User: The binder lies across a patch of exposed beta strands, edged by a helix, on the dTTP/UTP pyrophosphatase of an Acholeplasmataceae bacterium.

Target: MMYILASASPRRKEILEKANQKFEIITSNYVESNLGIDDPYKLVEELAYGKALEVAKKHPNRIIIGADTIVVVEGEVIGKPKDFNDAFKILKKLSNHYQEVVTGVALIYNDKVHKFHAVSEVIFRELNDQEIIDYINTGEPYDKAGAYAIQGKANDFVTSFNGEIENIMGFPIKRFLKEVKKFKEEINV

Starting minibinder: MKGWTSEEVREFLRRKLRELRETSDDDDEEIRRKVFKLGYELFVAIGKSKHEAFKEALRFIRSQ

Predicted complex (target, then binder):
């Protein structure tokens, strides 16, 4: 069975390809609404579900993969920066601080739904204002939760992490392989 | 946690890990993540810097 990845993320595409998964990319114009969900782990699962659901409605008998990634600091959800000033505030908050990178994943097959999340913990070294400004001016922050890419120029910001590096990149491939195997067994495919 | 040594933190974490493995419905990866986070918080509480606490918690969980 060839999956449908309901995500345009190049990083998620690369991660799945490196794991020899067979899929095609089909996305929708899912627009996030205020879900009113306070639990960040539940929130990210529901965001992943929303992305997959619209695709699943049009593609029966296919496993649809939705995904969403957030950063959590002291219980606060940090998404993609809106502009330069927001990126600066985000990176100041992450400076010399513990963070969680949380990716929600939703698997949909017809009317069957399986959701989960994966967490990786990351700690940054202390960042001075100038290096934050220089990093934002590279343009890397703007399409990434937490305003950084671990594989990019911000690799130097990270002193340690715990958990899958692929989850920090945007998709928890080892956890996905376990969960999709169980899901296939449940739906007899 | 005032007055605890690093070894007392590690012993507490070992007991907590065993308890969660015996009683929790969570899979082992989730249990280990919870114990890692608790370890980080406890090492900070006994006076480790954030980076030392992160390293100590990481060394602990990797040894399990």
């Amino acid at each position: 069975m060839m999956y449908i990845l309901a995500s345009a993320s190049p990083r998620r595409k690369e991660i799945l390809e490196k794991a020899n998964q067979k899929f095609e990319i089909i996305t929708s114009n899912y627009v996030e609404s205020n879900l009113g969900i306070d639990d960040p782990y539940k929130l990210v699962e529901e965001l992943a579900y929303g992305k997959a659901l619209e695709v699943a409605k049009k593609h029966p008998n296919r496993i649809i993969i939705g995904a969403d990634t957030i950063v959590v600091v002291e219980g606060e959800v940090i998404g993609k920066p809106k502009d330069f000033n927001d990126a600066f505030k985000i990176l100041k908050k992450l400076s010399n601080h513990y963070q969680e990178v949380v990716t929600g994943v939703a698997l949909i097959y017809n009317d069957k739904v399986h959701k989960f999340h994966a967490v990786s913990e990351v700690i940054f070294r202390e960042l001075n204002d100038q290096e934050i400004i220089d990093y934002i001016n590279t343009g890397e922050p703007y399409d990434k939760a937490g305003a950084y890419a671990i594989q990019g120029k911000a690799n130097d910001f990270v002193t340690s992490f715990n958990g899958e590096i692929e989850n920090i990149m945007g998709f928890p491939i080892k956890r996905f392989l376990k969960e999709v195997k169980k899901f296939k067994e449940e739906i007899n495919v | 946690m005032k007055g605890w040594t690093s070894e007392e933190v590690r012993e507490f974490l070992r007991r907590k890990l065993r308890e969660l493995r015996e009683t929790s419905d969570d899979d082992d990866e989730e249990i280990r993540r919870k114990v890692f986070k608790l370890g980080y918080e406890l090492f900070v509480a006994i006076g480790k810097s954030k980076h030392e606490a992160f390293k100590e918690a990481l060394r602990f969980i990797r040894s399990q």

What does it touch?

Model: Its second and third helices cover target residues including Tyr98, Glu100, Glu121, Ile123 and Asn162. All structures here are models, and the outcomes are predicted from them, not measured. Each step makes substitutions in the template, the best binder so far, and the contact partners named are always the target's.

User: What about glutamate in place of Asp26, arginine in place of Lys37 and tryptophan in place of Tyr40?

Model: Asp26 has no stable partner, Lys37 forms a salt bridge with Glu100, and Tyr40 rests on Tyr98. This step is disfavored by the calculation. Arg37 keeps the bridge and joins Trp40 against Tyr98, so the contacts leave the decline unexplained.

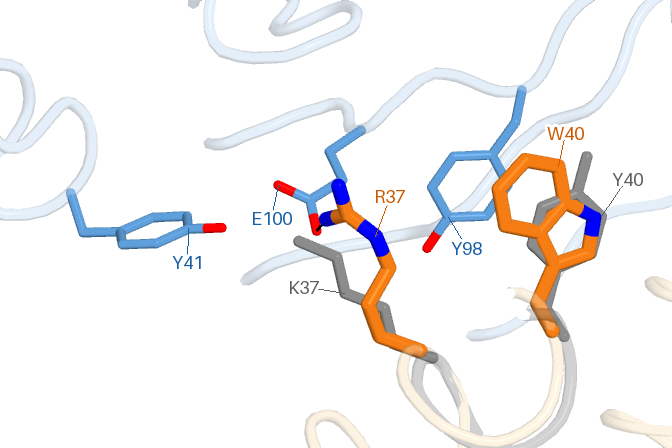
Arginine in place of Lys37 and tryptophan in place of Tyr40 near Tyr98 and Glu100, with old side chains gray, new ones orange and target residues blue. Only one of the repeated predictions is pictured each time, with dashes for its possible hydrogen bonds; the text follows the consensus of the predictions, so the two can differ.

User: And tyrosine in place of Phe36, with arginine in place of Lys37?

Model: Phe36 sits against Tyr98, Glu121 and Asn162, while Lys37 pairs with Glu100. The calculation strongly disfavors the pair. No reliable pose emerges; perhaps the added hydroxyl fits poorly.

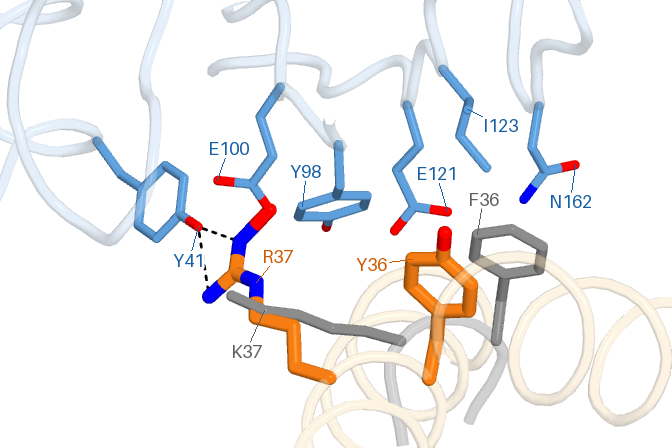
Tyrosine in place of Phe36 and arginine in place of Lys37, near target Tyr98, Glu100 and Glu121.

User: Arginine in place of Lys37, serine in place of Lys50 and tyrosine in place of Leu58?

Model: Besides Lys37's bridge, these alter Lys50's hydrogen bond to the Asn96 backbone and Leu58's contact with Asn162. They are heavily disfavored. The binder's placement becomes uncertain, and no single cause stands out.

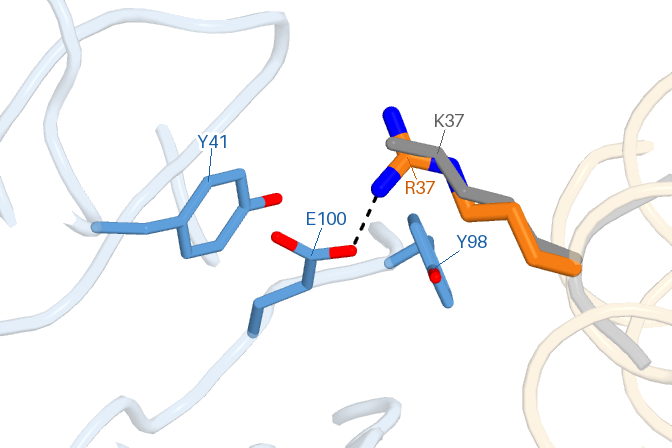
Arginine in place of Lys37, beside target Tyr98 and Glu100.

User: How about asparagine in place of Glu30, alanine in place of Leu42 and isoleucine in place of His51?

Model: Only His51 has steady contacts, hydrogen bonding to Asn96, Thr159 and the Phe124 backbone and leaning on Ile123 and Thr159. The calculation strongly favors this step, which becomes the template. Ile51 gives up those bonds but stays against Ile123, and binder Arg33 now reaches Glu121. A nonpolar side chain may be cheaper to bury here, though the other substitutions could contribute.

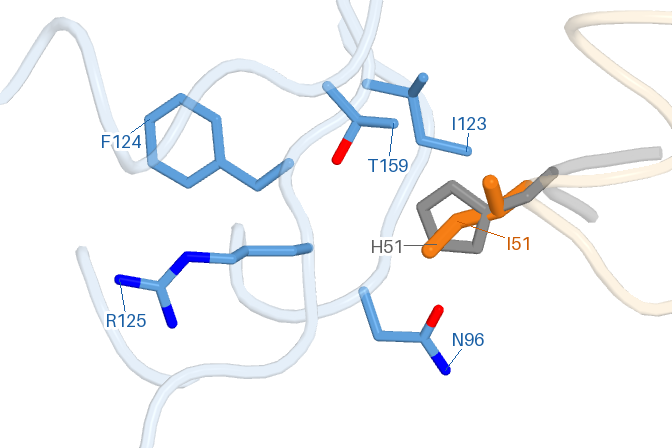
Isoleucine in place of His51, among target Asn96, Ile123 and Thr159.

User: Leucine in place of Phe36, phenylalanine in place of Ile51 and leucine in place of Phe54?

Model: Phe36 covers Tyr98, Glu121 and Asn162, and Ile51 meets Ile123. Phe54 spans Tyr98, Glu121, Val122, Ile123, Ser160 and Phe161. The trio is sharply disfavored, with no dependable pose. Losing both central rings plausibly leaves gaps.

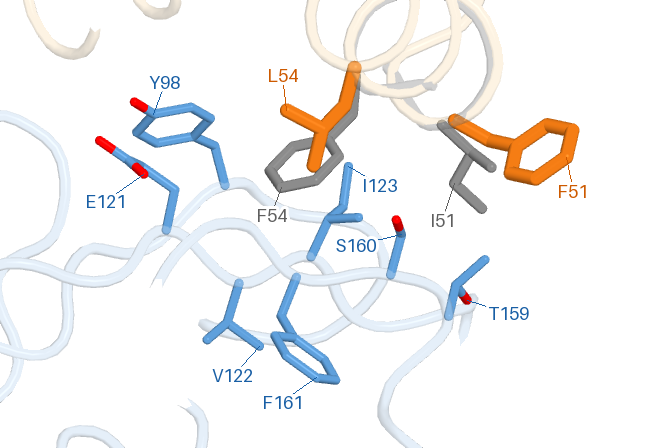
Phenylalanine in place of Ile51 and leucine in place of Phe54, overlaid on the template's pose near target Tyr98 and Ile123.

User: What of tyrosine in place of Phe54 and lysine in place of Arg62?

Model: Phe54 has that broad footprint, whereas Arg62 only grazes Phe161. This pair is strongly disfavored by the calculation. The pose is unresolved, possibly because the site has no room for a hydroxyl.

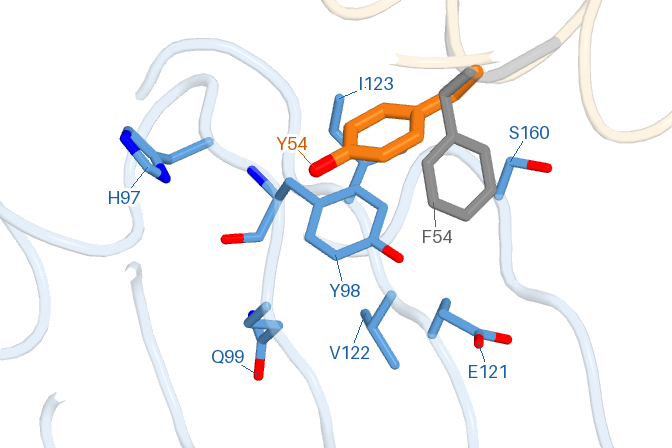
Tyrosine in place of Phe54, overlaid on the template's pose near target Tyr98, Glu121 and Ile123.

User: Valine in place of Phe12 and alanine in place of Arg33?

Model: Phe12 has no lasting target contact; Arg33 bridges to Glu100 and lies on Val119 and Glu121. The calculation favors the step, and both substitutions join the template. Ala33 retains only Val119, and binder Lys37 also loses Glu100, but binder Asp27 gains salt bridges with Arg175 and Lys178. The smaller side chain may let the binder settle toward that basic helix.

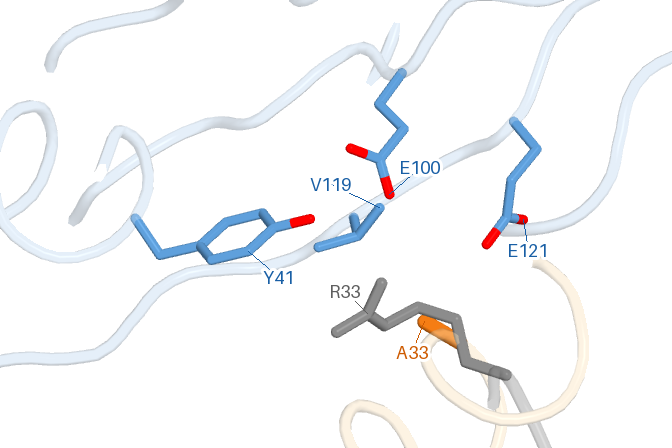
Alanine in place of Arg33, near target Glu100, Val119 and Glu121.

User: Lysine in place of Glu29, leucine in place of Phe36 and methionine in place of Ile61?

Model: Glu29 pairs with Lys178, Phe36 holds its usual patch, and Ile61 brushes Asn162. The result is heavily disfavored, and no convincing pose remains. Both the reversed charge near Lys178 and the missing ring could hurt.

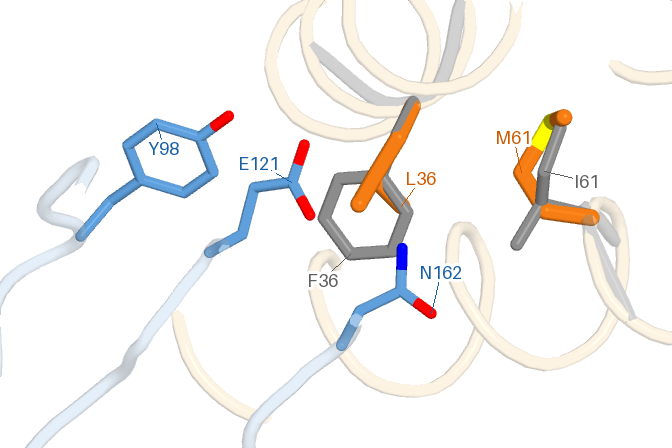
Leucine in place of Phe36 and methionine in place of Ile61, overlaid on the template's pose near target Tyr98 and Asn162.

User: And isoleucine in place of Phe36, with phenylalanine in place of Lys50?

Model: Phe36 lies on Tyr98, Glu121 and Asn162; Lys50 now just skims Asn96, His97 and Ile123. The calculation strongly disfavors this and cannot place the binder reliably. A branched side chain may not replace the flat ring.

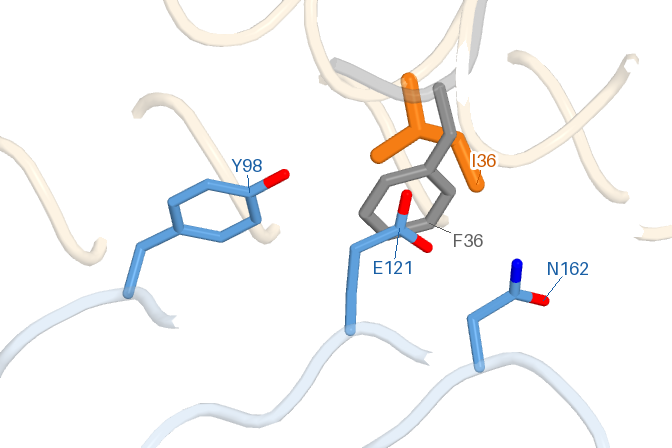
Isoleucine in place of Phe36, beside target Tyr98, Glu121 and Asn162.

User: Histidine in place of Phe36 and phenylalanine in place of Tyr40?

Model: Both original rings touch Tyr98, with Phe36 also reaching Glu121 and Asn162. The step is sharply disfavored. Phe40 keeps Tyr98, but His36 retains only Glu121, suggesting that a smaller, polar ring covers this patch poorly.

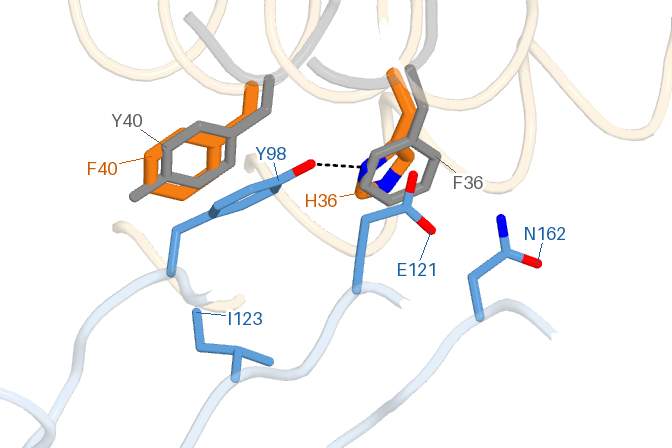
Histidine in place of Phe36 and phenylalanine in place of Tyr40, near target Tyr98 and Glu121.

User: What about aspartate in place of Glu29 and asparagine in place of Arg62?

Model: Glu29 bridges to Lys178, and Arg62 has no consistent partner. These are favored by the calculation and enter the template. Asp29 keeps the bridge, while Asn62 lightly touches Asn162. The shorter acid may pair more snugly, but the contacts reveal little.

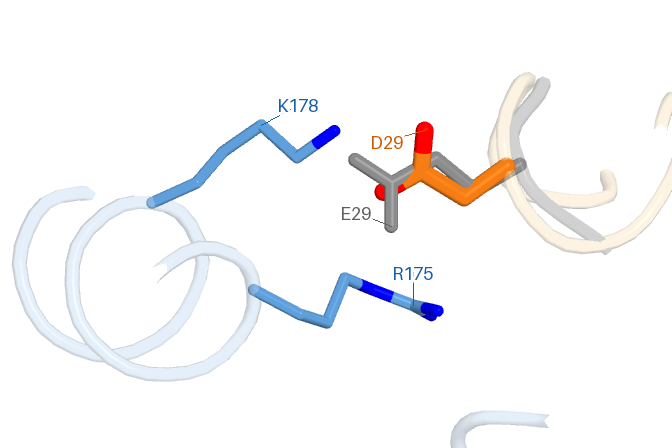
Aspartate in place of Glu29, near target Arg175 and Lys178.

User: Glutamate in place of Asp29, glutamate in place of Asn30 and glutamine in place of Asn62?

Model: Asp29 pairs with Lys178, and Asn62 grazes Asn162. Asn30 now hydrogen bonds to Arg175 and to His117, including its backbone. The calculation strongly disfavors the set. Glu29 switches to Arg175 and nears the like-charged Glu164, Glu30 loses the hydrogen bonds, and Gln62 loses contact. Binder Lys37 also leaves Tyr98. Longer side chains may overshoot their partners.

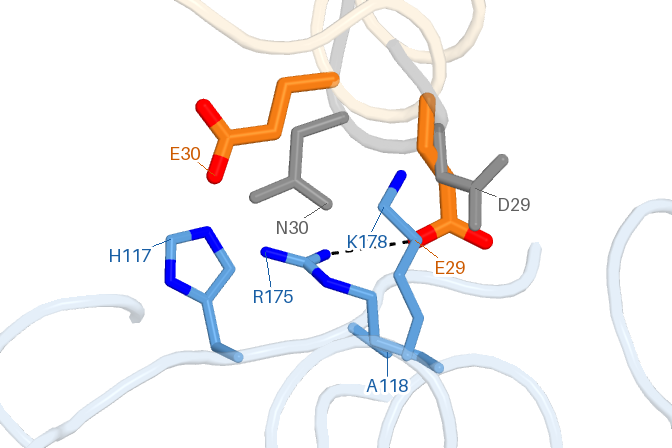
Glutamate in place of both Asp29 and Asn30, near target His117, Arg175 and Lys178.

User: Glutamate in place of both Lys50 and Leu58?

Model: Lys50 skims Asn96, His97 and Ile123; Leu58 rests on Asn162. This is heavily disfavored, although Glu50 hydrogen bonds to His97 and the Tyr98 backbone, and Glu58 to Ser160. Those bonds may not repay the cost of partly burying charge.

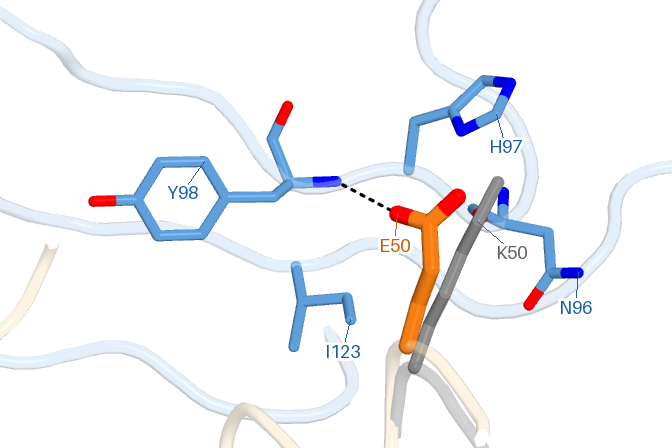
Glutamate in place of Lys50, near target Asn96, His97 and Tyr98.

User: Glutamate in place of Asn30 and tryptophan in place of Tyr40?

Model: Asn30 bonds to His117 and Arg175, and Tyr40 touches Tyr98. The calculation sharply disfavors the pair, yielding no trustworthy pose. Losing the amide's hydrogen bonds is a plausible cause, though tryptophan's bulk may contribute.

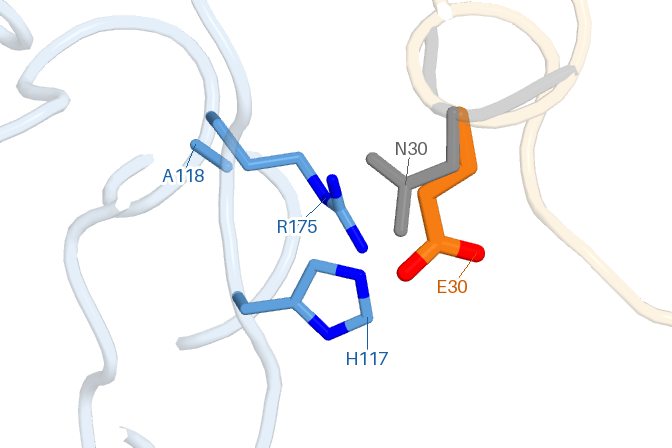
Glutamate in place of Asn30, overlaid on the template's pose near target His117 and Arg175.

User: Isoleucine in place of Tyr40 and arginine in place of Lys50?

Model: Tyr40 meets Tyr98, and Lys50 has only glancing contacts around Asn96. The calculation is essentially indifferent, so the template stays. Ile40 keeps Tyr98, while Arg50 bonds to the Asn96 backbone and lies along His97 and Tyr98. Binder Phe36 and Lys37 lose Tyr98, and Lys37 regains Glu100, so gains and losses may cancel.

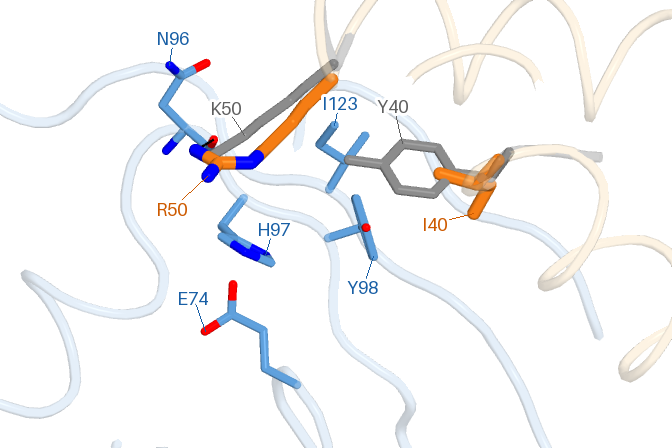
Isoleucine in place of Tyr40 and arginine in place of Lys50, near target Asn96, His97 and Tyr98.

User: Aspartate in place of Asn30 and glutamine in place of Ala33?

Model: Asn30 bonds to His117 and Arg175; Ala33 sits on Val119. The step is disfavored. Asp30 bridges to Arg175 but loses His117, Gln33 adds a hydrogen bond to Glu121, and binder Lys37 trades Tyr98 for Glu100. Aspartate lacks the amide's hydrogen bond donor, which may matter, as may the extra bulk at 33.

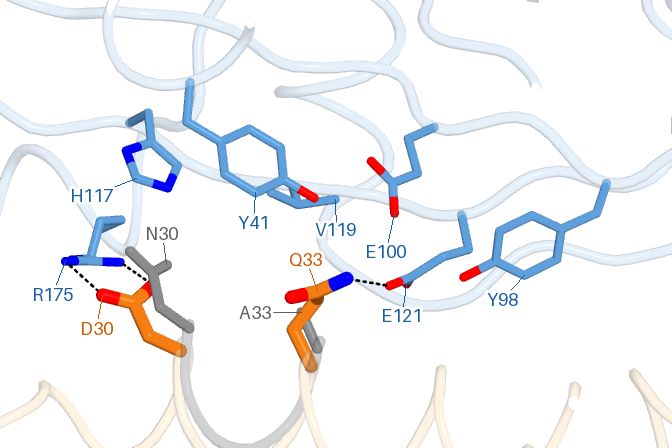
Aspartate in place of Asn30 and glutamine in place of Ala33, near target His117, Val119 and Arg175.

User: Tyrosine in place of Phe36, glutamine in place of Tyr40 and arginine in place of Lys50?

Model: Phe36 and Tyr40 share Tyr98, and Lys50 lightly touches its neighbors. The calculation strongly disfavors these, and the pose is uncertain. Every replacement of Phe36 accompanies a steep decline, which implicates it, although it never changes alone.

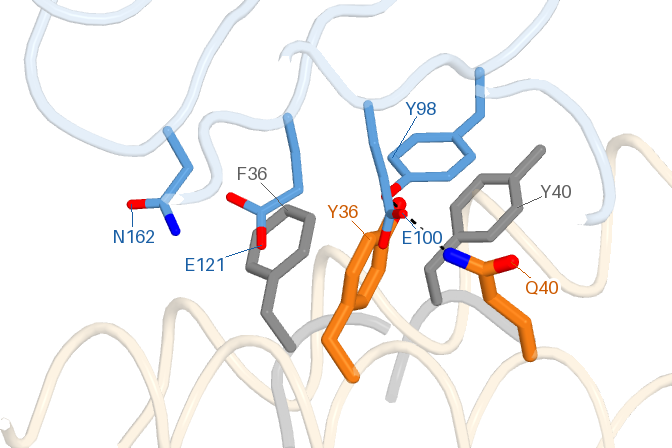
Tyrosine in place of Phe36 and glutamine in place of Tyr40, near target Tyr98, Glu121 and Asn162.

User: Which design is best overall?

Model: The template carrying Val12, Asp29, Asn30, Ala33, Ala42, Ile51 and Asn62 is strongly favored over the start, with a confidently predicted interface.

Its sequence: MKGWTSEEVREVLRRKLRELRETSDDDDDNIRAKVFKLGYEAFVAIGKSKIEAFKEALRFINSQ

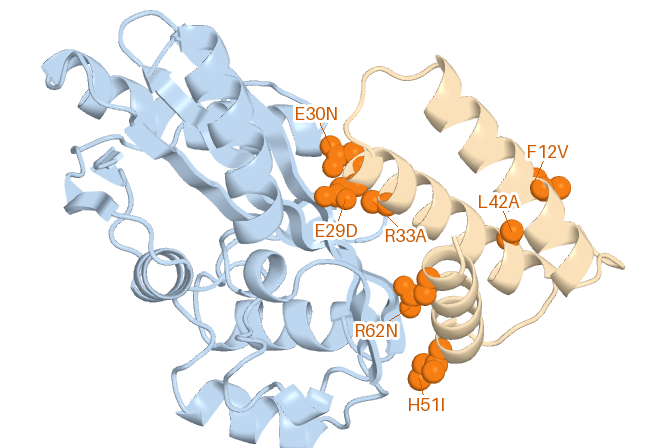
The whole final complex, with target pale blue, binder pale orange and side chains differing from the start as orange spheres.

User: So what does this target want from a binder?

Model: The predictions favor a nonpolar core: phenylalanines at binder positions 36 and 54 over target Tyr98 and Glu121, isoleucine at 51 against Ile123, and leucine at 58 on Asn162. Toward the basic helix, they favor aspartates at 27 and 29 facing Arg175 and Lys178, asparagine at 30 bonding to His117, and a small alanine at 33 over Val119. Binder Lys37 and Tyr40 rest on Tyr98, though isoleucine at 40 seems tolerable alongside arginine at 50.

Avoid replacing either core phenylalanine, even with tyrosine, exchanging Asn30 for an acid, or putting acids at 50 and 58 together. These substitutions all come in combinations, so their individual effects remain inferences.